The nanobody studied here covers a patch of the archaeal 50S ribosomal protein L38e made up of two helical stretches, a strand and neighbouring loops. This surface mixes small hydrophobic side chains with polar and charged ones, many of them acidic. All structures and binding effects described here are computed, not measured.

Target sequence: MEVEIKEVNIMPEEITDVEKFLEIAKTRASECRIKKSGEHVKIKLRTPSKLYTLKTDSAHAEEILKQIEIEHIEM

Starting nanobody: QVQLAETGGGLVQPGGARTLSCAASESISSMLAIGWYRQAPGKPRELVAEIYRSGRLNYGDSLKGRFTISRDNAANTVNLQMNNLAPEDTALYYCNAMLESYDYLVSYWGQGTQVTVSS

A model of the two together, with the target as the first chain:
């Protein structure tokens, strides 16, 4: 039973625009979580209104994360 | 699907300059990011420079402003001007492109071009 996986009334919004994702991380995000799955990495930004998710490969995930100042929490 | 071909590598003397070029099989103006990474023997691959679609630049921390990246949409190339080269710049330089594939970002890599700075 996996109750902690989803919050009521909040759906992840998938985003592919890296520059917008970085702006959200800088201006609105309170938490940055990382989930690695095989060759893919998901970076999740929690904001007051939405949970934003960017999915990419490990090389680009590393570079994106270097530009995110808030603490990175591995899942 | 995307093919990247690096040119411009070779042997160079310390203090010298060199321009690397990467030709892409798809339009670089549509890529989310395109740029250069490098890997020296025994070291992890590191970012040298990249250009986001908007034109925003991102340079690697260790380069101290000696390198300049630019793109030429008409020639469909991304170029790396390297100045004041030192032996520590010896590495295999890779072109990399980041594209959107529906719900995630995908990377394409070139085969790399060797830059060797004589000691």
């Amino acid at each position: 039973m996996e109750v902690e996986i989803k919050e009521v009334n909040i759906m992840p919004e998938e985003i592919t625009d890296v520059e917008k994702f970085l702006e959200i991380a800088k201006t609105r995000a309170s938490e940055c979580r990382i989930k690695k799955s095989g060759e893919h990495v998901k970076i999740k930004l929690r904001t007051p209104s939405k949970l934003y998710t960017l999915k990419t490969d490990s090389a680009h995930a590393e570079e994106i994360l270097k530009q995110i100042e808030i603490e990175h929490i591995e899942m | 699907q995307v093919q990247l071909a690096e040119t411009g590598g070779g042997l160079v003397q310390p203090g010298g300059a060199r321009t690397l070029s990467c030709a892409a099989s798809e339009s670089i103006s549509s890529m989310l990011a395109i740029g250069w990474y490098r890997q020296a023997p025994g070291k992890p691959r590191e970012l040298v420079a990249e250009i986001y679609r908007s034109g925003r630049l991102n340079y690697g921390d260790s380069l101290k402003g000696r390198f300049t990246i630019s793109r030429d949409n008409a020639a469909n190339t991304v170029n790396l001007q390297m100045n004041n080269l030192a032996p520590e710049d010896t590495a295999l330089y890779y072109c990399n492109a980041m594209l959107e594939s529906y719900d995630y970002l995908v990377s394409y890599w070139g085969q790399g071009t060797q830059v060797t700075v004589s000691s």

Numbering runs sequentially along each chain, without an antibody scheme. Replacements are always in the binder, whose variable loops are CDR1, CDR2 and CDR3. The starting design is the first running best.

Step 1. What follows from changing leucine 32 to isoleucine in CDR1 and tyrosine 102 to glycine in CDR3, when both old residues only graze target Thr16?

Result: The pair is predicted to boost binding and joins the running best. Ile32 packs against target Val18, and binder Asp103 now rests on target Glu14. Isoleucine's branching may suit the hydrophobic valine, or glycine may let CDR3 settle, but their contributions cannot be separated.

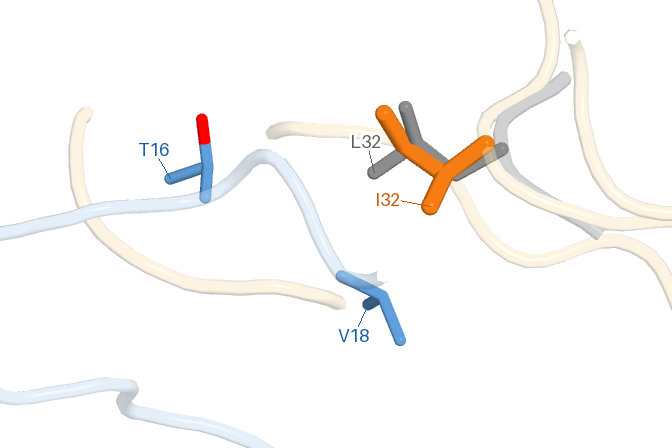
Leucine 32 to isoleucine beside target Thr16 and Val18, with the old side chain gray, the new one orange and target residues blue. Here and below, any dashes link polar atoms that lie close in one sampled model; a bond that most other predictions lack is treated as absent in the text.

Step 2. In CDR2, Tyr52 lies against target Val18 and Glu19 and hydrogen-bonds to target Gln67. In CDR3, Glu100 touches and hydrogen-bonds to target Thr16. How do tyrosine 52 to tryptophan and glutamate 100 to glycine fare?

Result: The variant ranks far lower, and no reliable bound structure emerges. Tryptophan may be too bulky for the tyrosine's place and lacks its hydroxyl, while glycine removes a contacting side chain altogether.

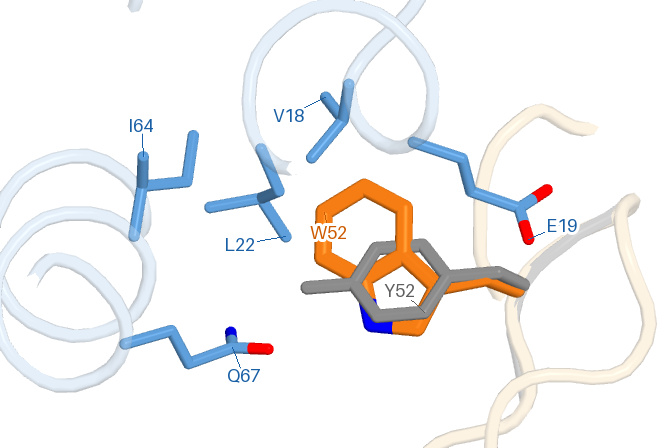
Tyrosine 52 to tryptophan, overlaid on the earlier pose near target Val18, Glu19 and Gln67.

Step 3. Within CDR3, Met98 leans on target His60, and Asp103 touches target Glu14 despite their shared negative charge. What comes of methionine 98 to histidine with aspartate 103 to tyrosine?

Result: Together they are predicted to diminish binding greatly, leaving the binder's placement uncertain. Any relief of charge repulsion is presumably outweighed by the difficulty of fitting one or both rings.

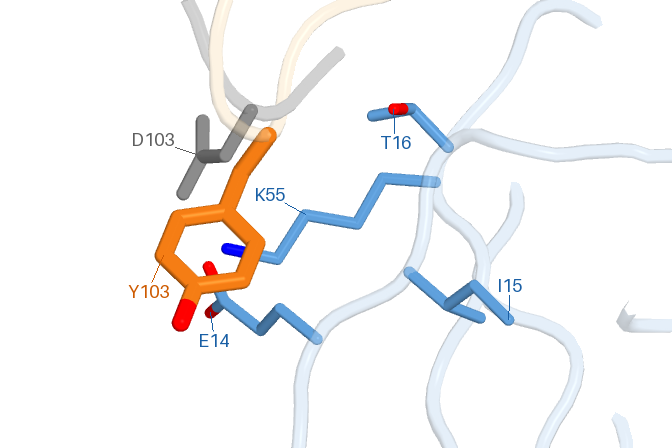
Aspartate 103 to tyrosine, superimposed on the earlier pose beside target Glu14 and Lys55.

Step 4. Asn58 in CDR2 makes only glancing contact with target Glu63 and Gln67. What is the effect of asparagine 58 to serine?

Result: This design ranks lower. Ser58 brushes only target Gln67, although binder Met98 gains contact with target Val18. The longer amide probably reaches this polar face of the helix better.

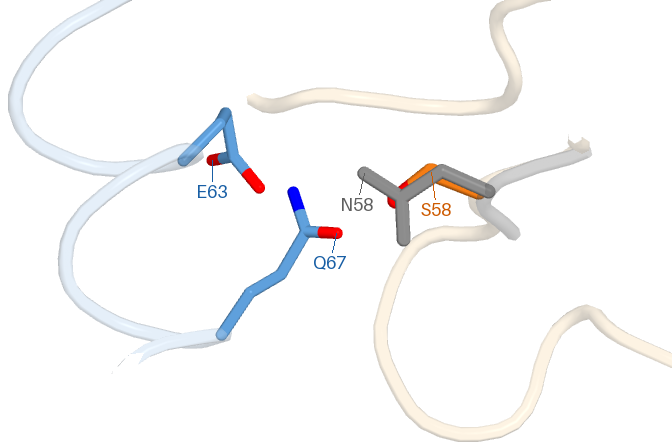
Asparagine 58 to serine beside target Glu63 and Gln67.

Step 5. Arg53 in CDR2 just reaches target Glu19, while Tyr104 in CDR3 rests on target His40 and Lys55. Where do arginine 53 to histidine and tyrosine 104 to glutamine leave the design?

Result: It ranks far lower, with no dependable model of the complex. Losing a positive charge near an acidic surface is one plausible cause, though neither replacement is tested alone.

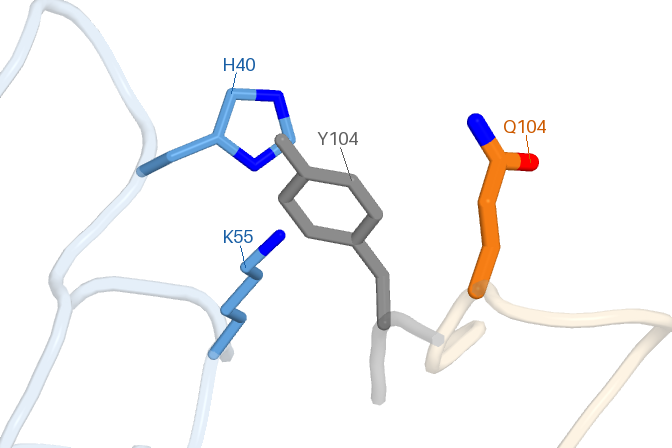
Tyrosine 104 to glutamine, laid over the earlier pose near target His40 and Lys55.

Step 6. What about tyrosine 52 to phenylalanine with arginine 53 to serine? The tyrosine hydrogen-bonds to target Gln67 and covers target Val18 and Glu19, the latter also grazed by the arginine.

Result: Predicted binding diminishes sharply, and the binder cannot be placed with confidence. Phenylalanine keeps the ring but lacks the hydroxyl, and serine carries no charge; either loss could be responsible.

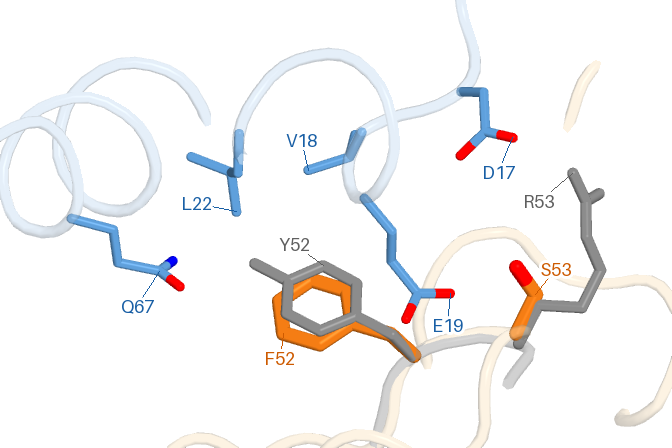
Tyrosine 52 to phenylalanine and arginine 53 to serine, overlaid on the earlier pose near target Asp17, Val18, Glu19 and Gln67.

Step 7. Arg56 in CDR2 hydrogen-bonds to target Gln67, and nearby Asn58 skims target Glu63 and Gln67. How does the design respond to arginine 56 to lysine and asparagine 58 to arginine?

Result: It ranks far lower and has no trustworthy pose. Added positive charge is evidently not enough here, perhaps because lysine cannot reproduce arginine's hydrogen-bond geometry or because Arg58 crowds the helix.

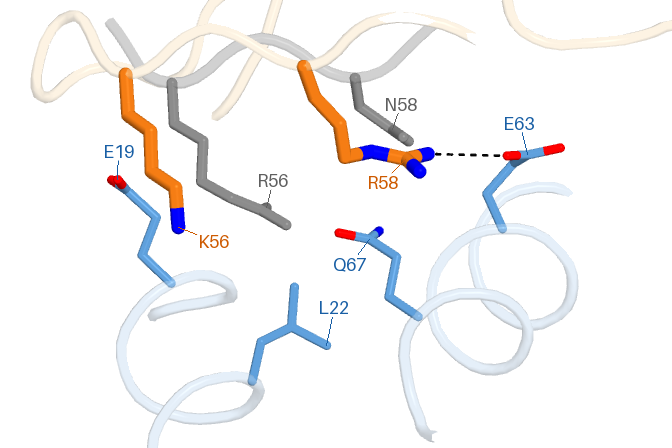
Arginine 56 to lysine and asparagine 58 to arginine near target Glu19, Glu63 and Gln67.

Step 8. Binder Gly102 scarcely meets target Thr16, whereas Tyr104 lies on target His40 and Lys55. What do glycine 102 to phenylalanine and tyrosine 104 to threonine do?

Result: The variant ranks about level, so the running best stays. Phe102 still only grazes target Thr16, and Thr104 packs against target Lys55 alone. The ring at 104 seems dispensable, unless the two replacements offset each other.

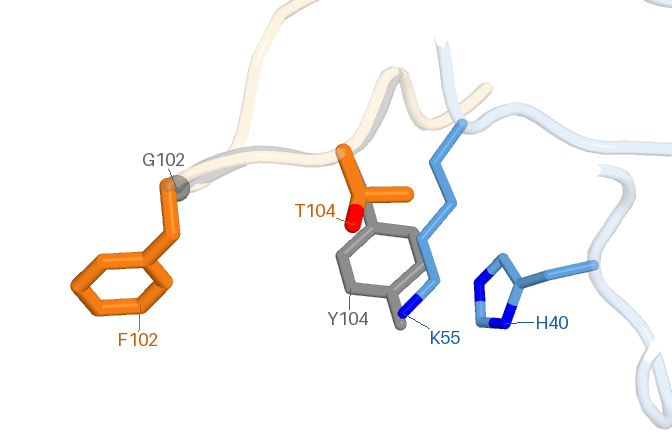
Glycine 102 to phenylalanine and tyrosine 104 to threonine, with target His40 and Lys55.

Step 9. Binder Met98 sits against target His60. How does methionine 98 to leucine compare?

Result: This single replacement is predicted to boost binding greatly and is carried forward. Leu98 also packs against target His60, while framework Tyr37 loses its contact with target Glu63. The contacts do not explain so large a gain; possibly the less flexible leucine fills the space at a lower cost in motion.

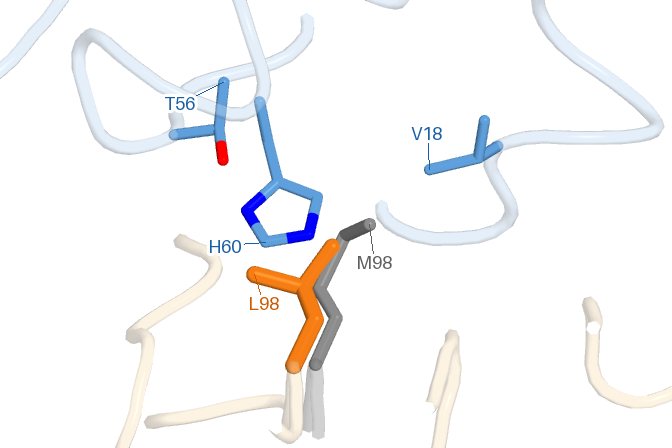
Methionine 98 to leucine among target Val18, Thr56 and His60.

Step 10. Binder Tyr52 still engages target Val18, Glu19 and Gln67, but in the current model Arg56 only brushes target Glu19. What happens with tyrosine 52 to proline and arginine 56 to threonine?

Result: The design ranks far lower, without a credible bound arrangement. Proline removes the ring and hydroxyl and may distort CDR2, while threonine gives up charge and reach.

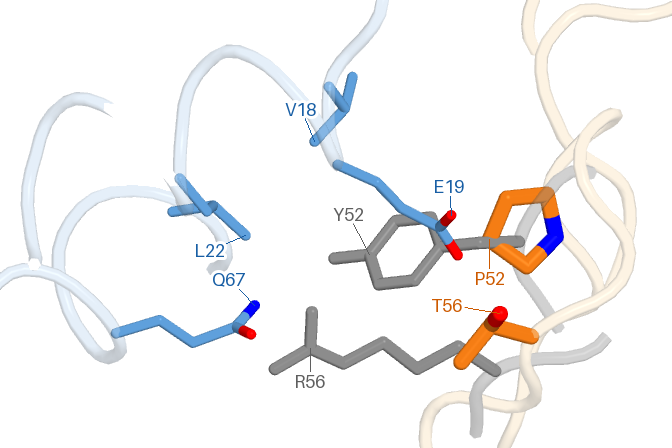
Tyrosine 52 to proline and arginine 56 to threonine near target Val18, Glu19, Leu22 and Gln67.

Step 11. Leu105 in CDR3 nestles among target Thr16, Leu54 and Thr56, its backbone hydrogen-bonded to that of target Lys55. Its neighbour Tyr104 touches target His40 and Lys55. What follows from tyrosine 104 to alanine and leucine 105 to aspartate?

Result: Binding is predicted to diminish steeply, and the complex is too uncertain to read for contacts. Burying a carboxylate where leucine sat is a likely penalty.

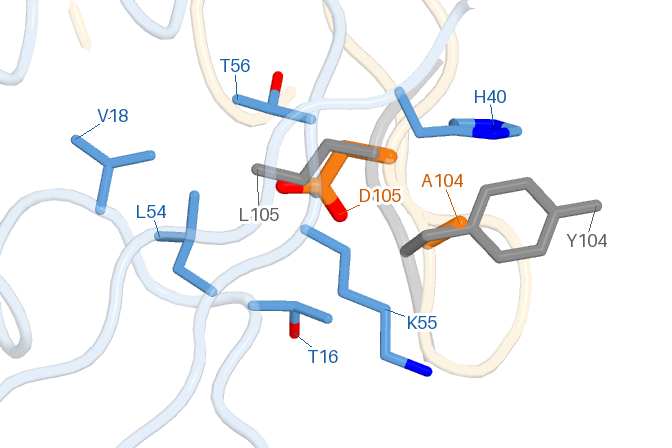
Tyrosine 104 to alanine and leucine 105 to aspartate, superimposed on the earlier pose near target His40, Leu54, Lys55 and Thr56.

Step 12. How does leucine 105 to histidine fare alone, at the same spot among target Thr16, Leu54 and Thr56?

Result: It ranks far lower, again with no reliable placement. This time the loss belongs to position 105, where a flat, polar ring probably fits poorly.

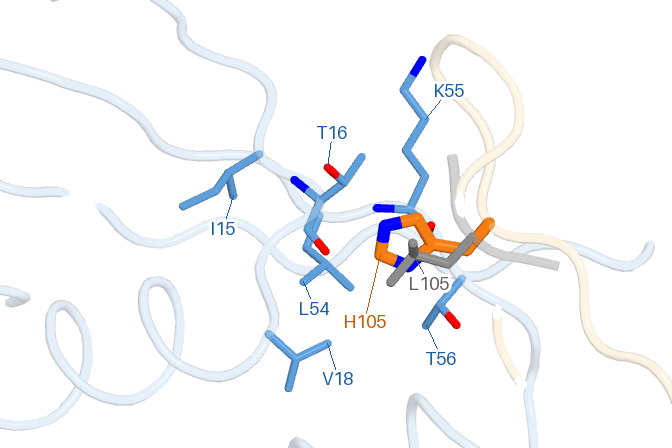
Leucine 105 to histidine, laid over the earlier pose near target Thr16, Leu54 and Thr56.

Step 13. And leucine 105 to tyrosine, given the leucine's side-chain packing and its backbone bond to target Lys55?

Result: Tyrosine also ranks far lower. It packs against target Val18, Leu54 and Thr56, with backbone hydrogen bonds to target Lys55, Thr56 and Asp57. However, binder Glu100 loses its hydrogen bond to target Thr16, and binder Asp103 its packing against target Glu14. The larger ring may push CDR3 out of position.

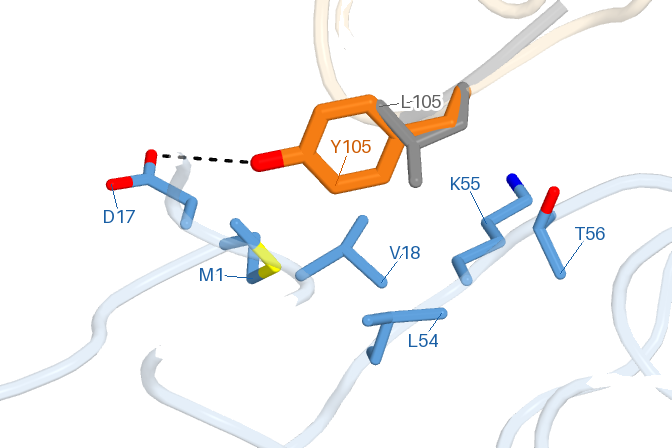
Leucine 105 to tyrosine, with the old binder overlaid on the new pose near target Val18, Leu54, Lys55 and Thr56.

Step 14. Binder Glu100 both touches and hydrogen-bonds to target Thr16. What does glutamate 100 to threonine do?

Result: Predicted binding is essentially unchanged, and glutamate stays. Thr100 keeps the packing without the hydrogen bond, suggesting that this bond adds little.

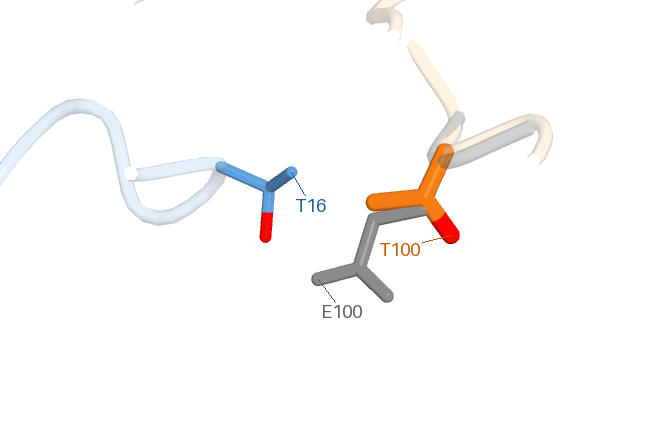
Glutamate 100 to threonine beside target Thr16.

Step 15. Glu50 in CDR2 lightly touches target His60 and Glu63. Where does glutamate 50 to threonine rank?

Result: It ranks about the same and is not kept. Thr50 grazes target Glu63, which gains hydrogen bonds from binder Tyr52 and Asn58. Such bonds may merely replace those made with water.

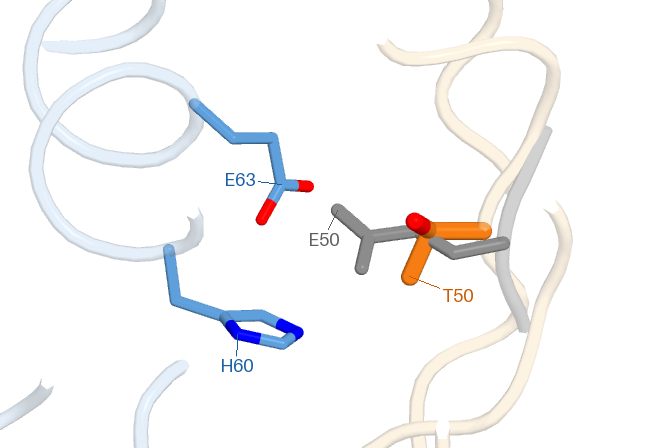
Glutamate 50 to threonine beside target His60 and Glu63.

Step 16. Binder Tyr104 and Leu105 lie along the target strand around Lys55. What comes of tyrosine 104 to glutamine with leucine 105 to asparagine?

Result: The pair is predicted to diminish binding severely and yields no convincing pose. Asparagine is close to leucine in size, so its polarity is a likely problem, though the glutamine may contribute.

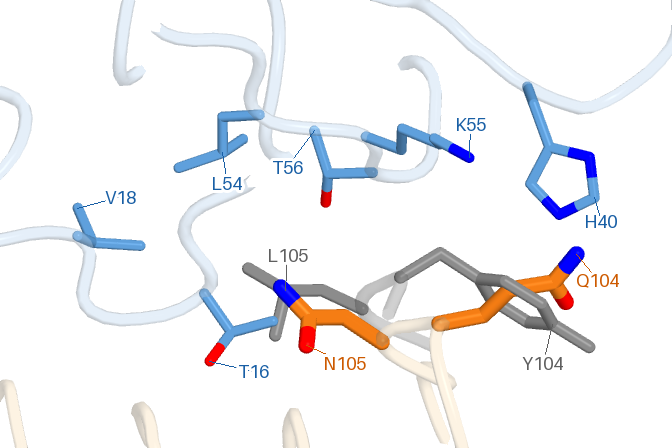
Tyrosine 104 to glutamine and leucine 105 to asparagine, overlaid on the earlier pose near target His40, Leu54, Lys55 and Thr56.

Step 17. What about leucine 105 to valine, where the leucine meets target Thr16, Leu54 and Thr56?

Result: Valine ranks far lower. It retains those partners and the backbone bond to target Lys55, even adding contact with target Val18 and a backbone hydrogen bond to target Thr56. These contacts leave the drop unexplained; the shorter side chain may fill the site less snugly.

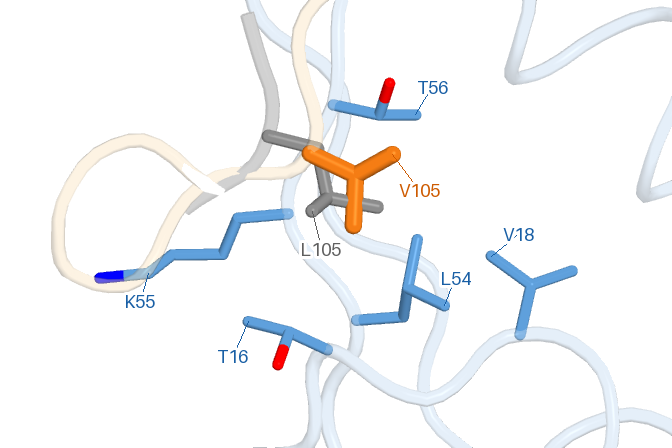
Leucine 105 to valine among target Thr16, Val18, Leu54 and Thr56.

Step 18. Binder Asp103 sits against the like-charged target Glu14, and Tyr104 against target His40 and Lys55. How do aspartate 103 to asparagine and tyrosine 104 to phenylalanine perform?

Result: The variant ranks far lower, its bound position unresolved. Both variants that replace Asp103 fall sharply, hinting that its charge is useful, but each carries a second replacement.

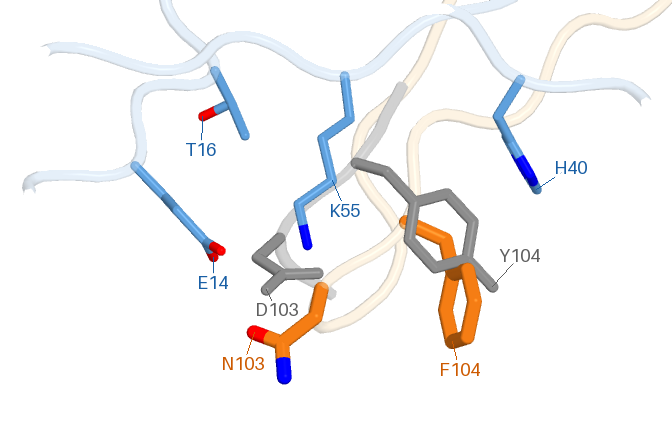
Aspartate 103 to asparagine and tyrosine 104 to phenylalanine, superimposed on the earlier pose near target Glu14, His40 and Lys55.

Step 19. Ser54 in CDR2 hydrogen-bonds to target Glu19 through both backbone and side chain, while Tyr104 rests on target His40 and Lys55. What follows from serine 54 to glycine and tyrosine 104 to glycine?

Result: The design ranks higher and becomes the running best. Gly54 keeps the backbone bond, and Gly104 only skims target Thr16 and Lys55. Binder Gly55 gains a backbone bond to target Glu19 and binder Arg53 a salt bridge to target Asp17, although binder Glu50 now lies near the like-charged target Glu63. Glycine's flexibility may let either loop settle better, but neither replacement can be credited alone.

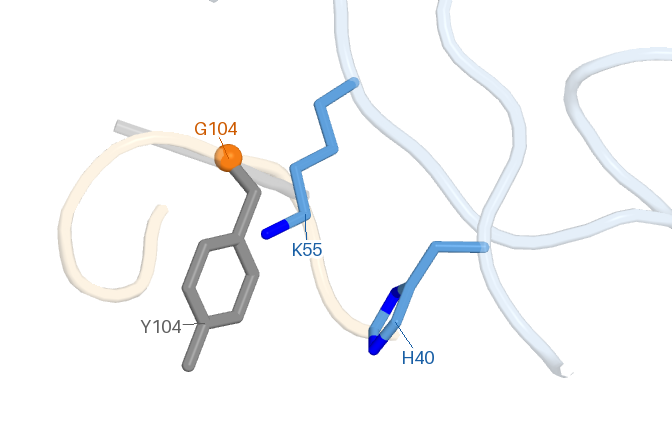
Tyrosine 104 to glycine beside target His40 and Lys55.

The best design overall carries Ile32, Gly54, Leu98, Gly102 and Gly104. It ranks far higher than the start, and its interface is predicted with confidence.

Final sequence: QVQLAETGGGLVQPGGARTLSCAASESISSMIAIGWYRQAPGKPRELVAEIYRGGRLNYGDSLKGRFTISRDNAANTVNLQMNNLAPEDTALYYCNALLESGDGLVSYWGQGTQVTVSS

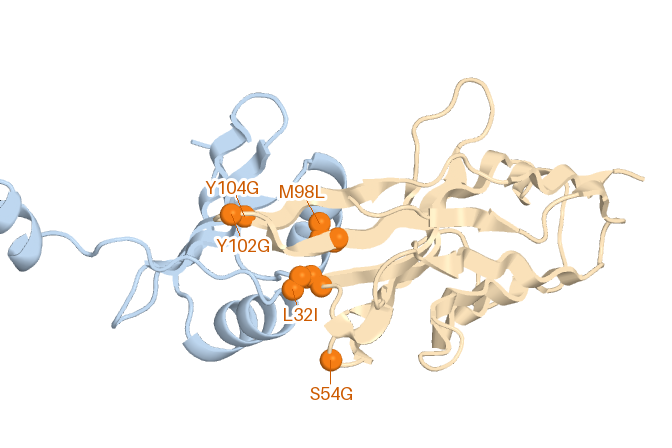
The final complex, with the target pale blue, the binder pale orange and side chains that differ from the start as orange spheres.

Against this target, the predictions favor two leucines in CDR3. Leu98 meets target His60, while Leu105 sits among target Thr16, Leu54 and Thr56 and pairs its backbone with target Lys55. These have the clearest support from single replacements. Around the target's Asp17, Val18, Glu19 and Gln67, the favored binder offers a hydrophobic Ile32, a ring and hydroxyl at Tyr52, arginines at 53 and 56, and backbone hydrogen bonds from Gly54 and Gly55, though the evidence comes from paired replacements and modelled contacts. It also keeps Asn58, which in the final model hydrogen-bonds to target Glu63, and Asp103, which forms a salt bridge with target Lys55.

Binder positions 102 and 104 can be glycine, and 50 and 100 tolerate threonine. The predictions disfavor polar, aromatic or shorter side chains at 105, serine at 58, and combinations that disturb Tyr52, Arg53, Arg56 or Asp103. Extra contacts alone are a poor guide to predicted binding on this surface, where side-chain shape appears to matter more.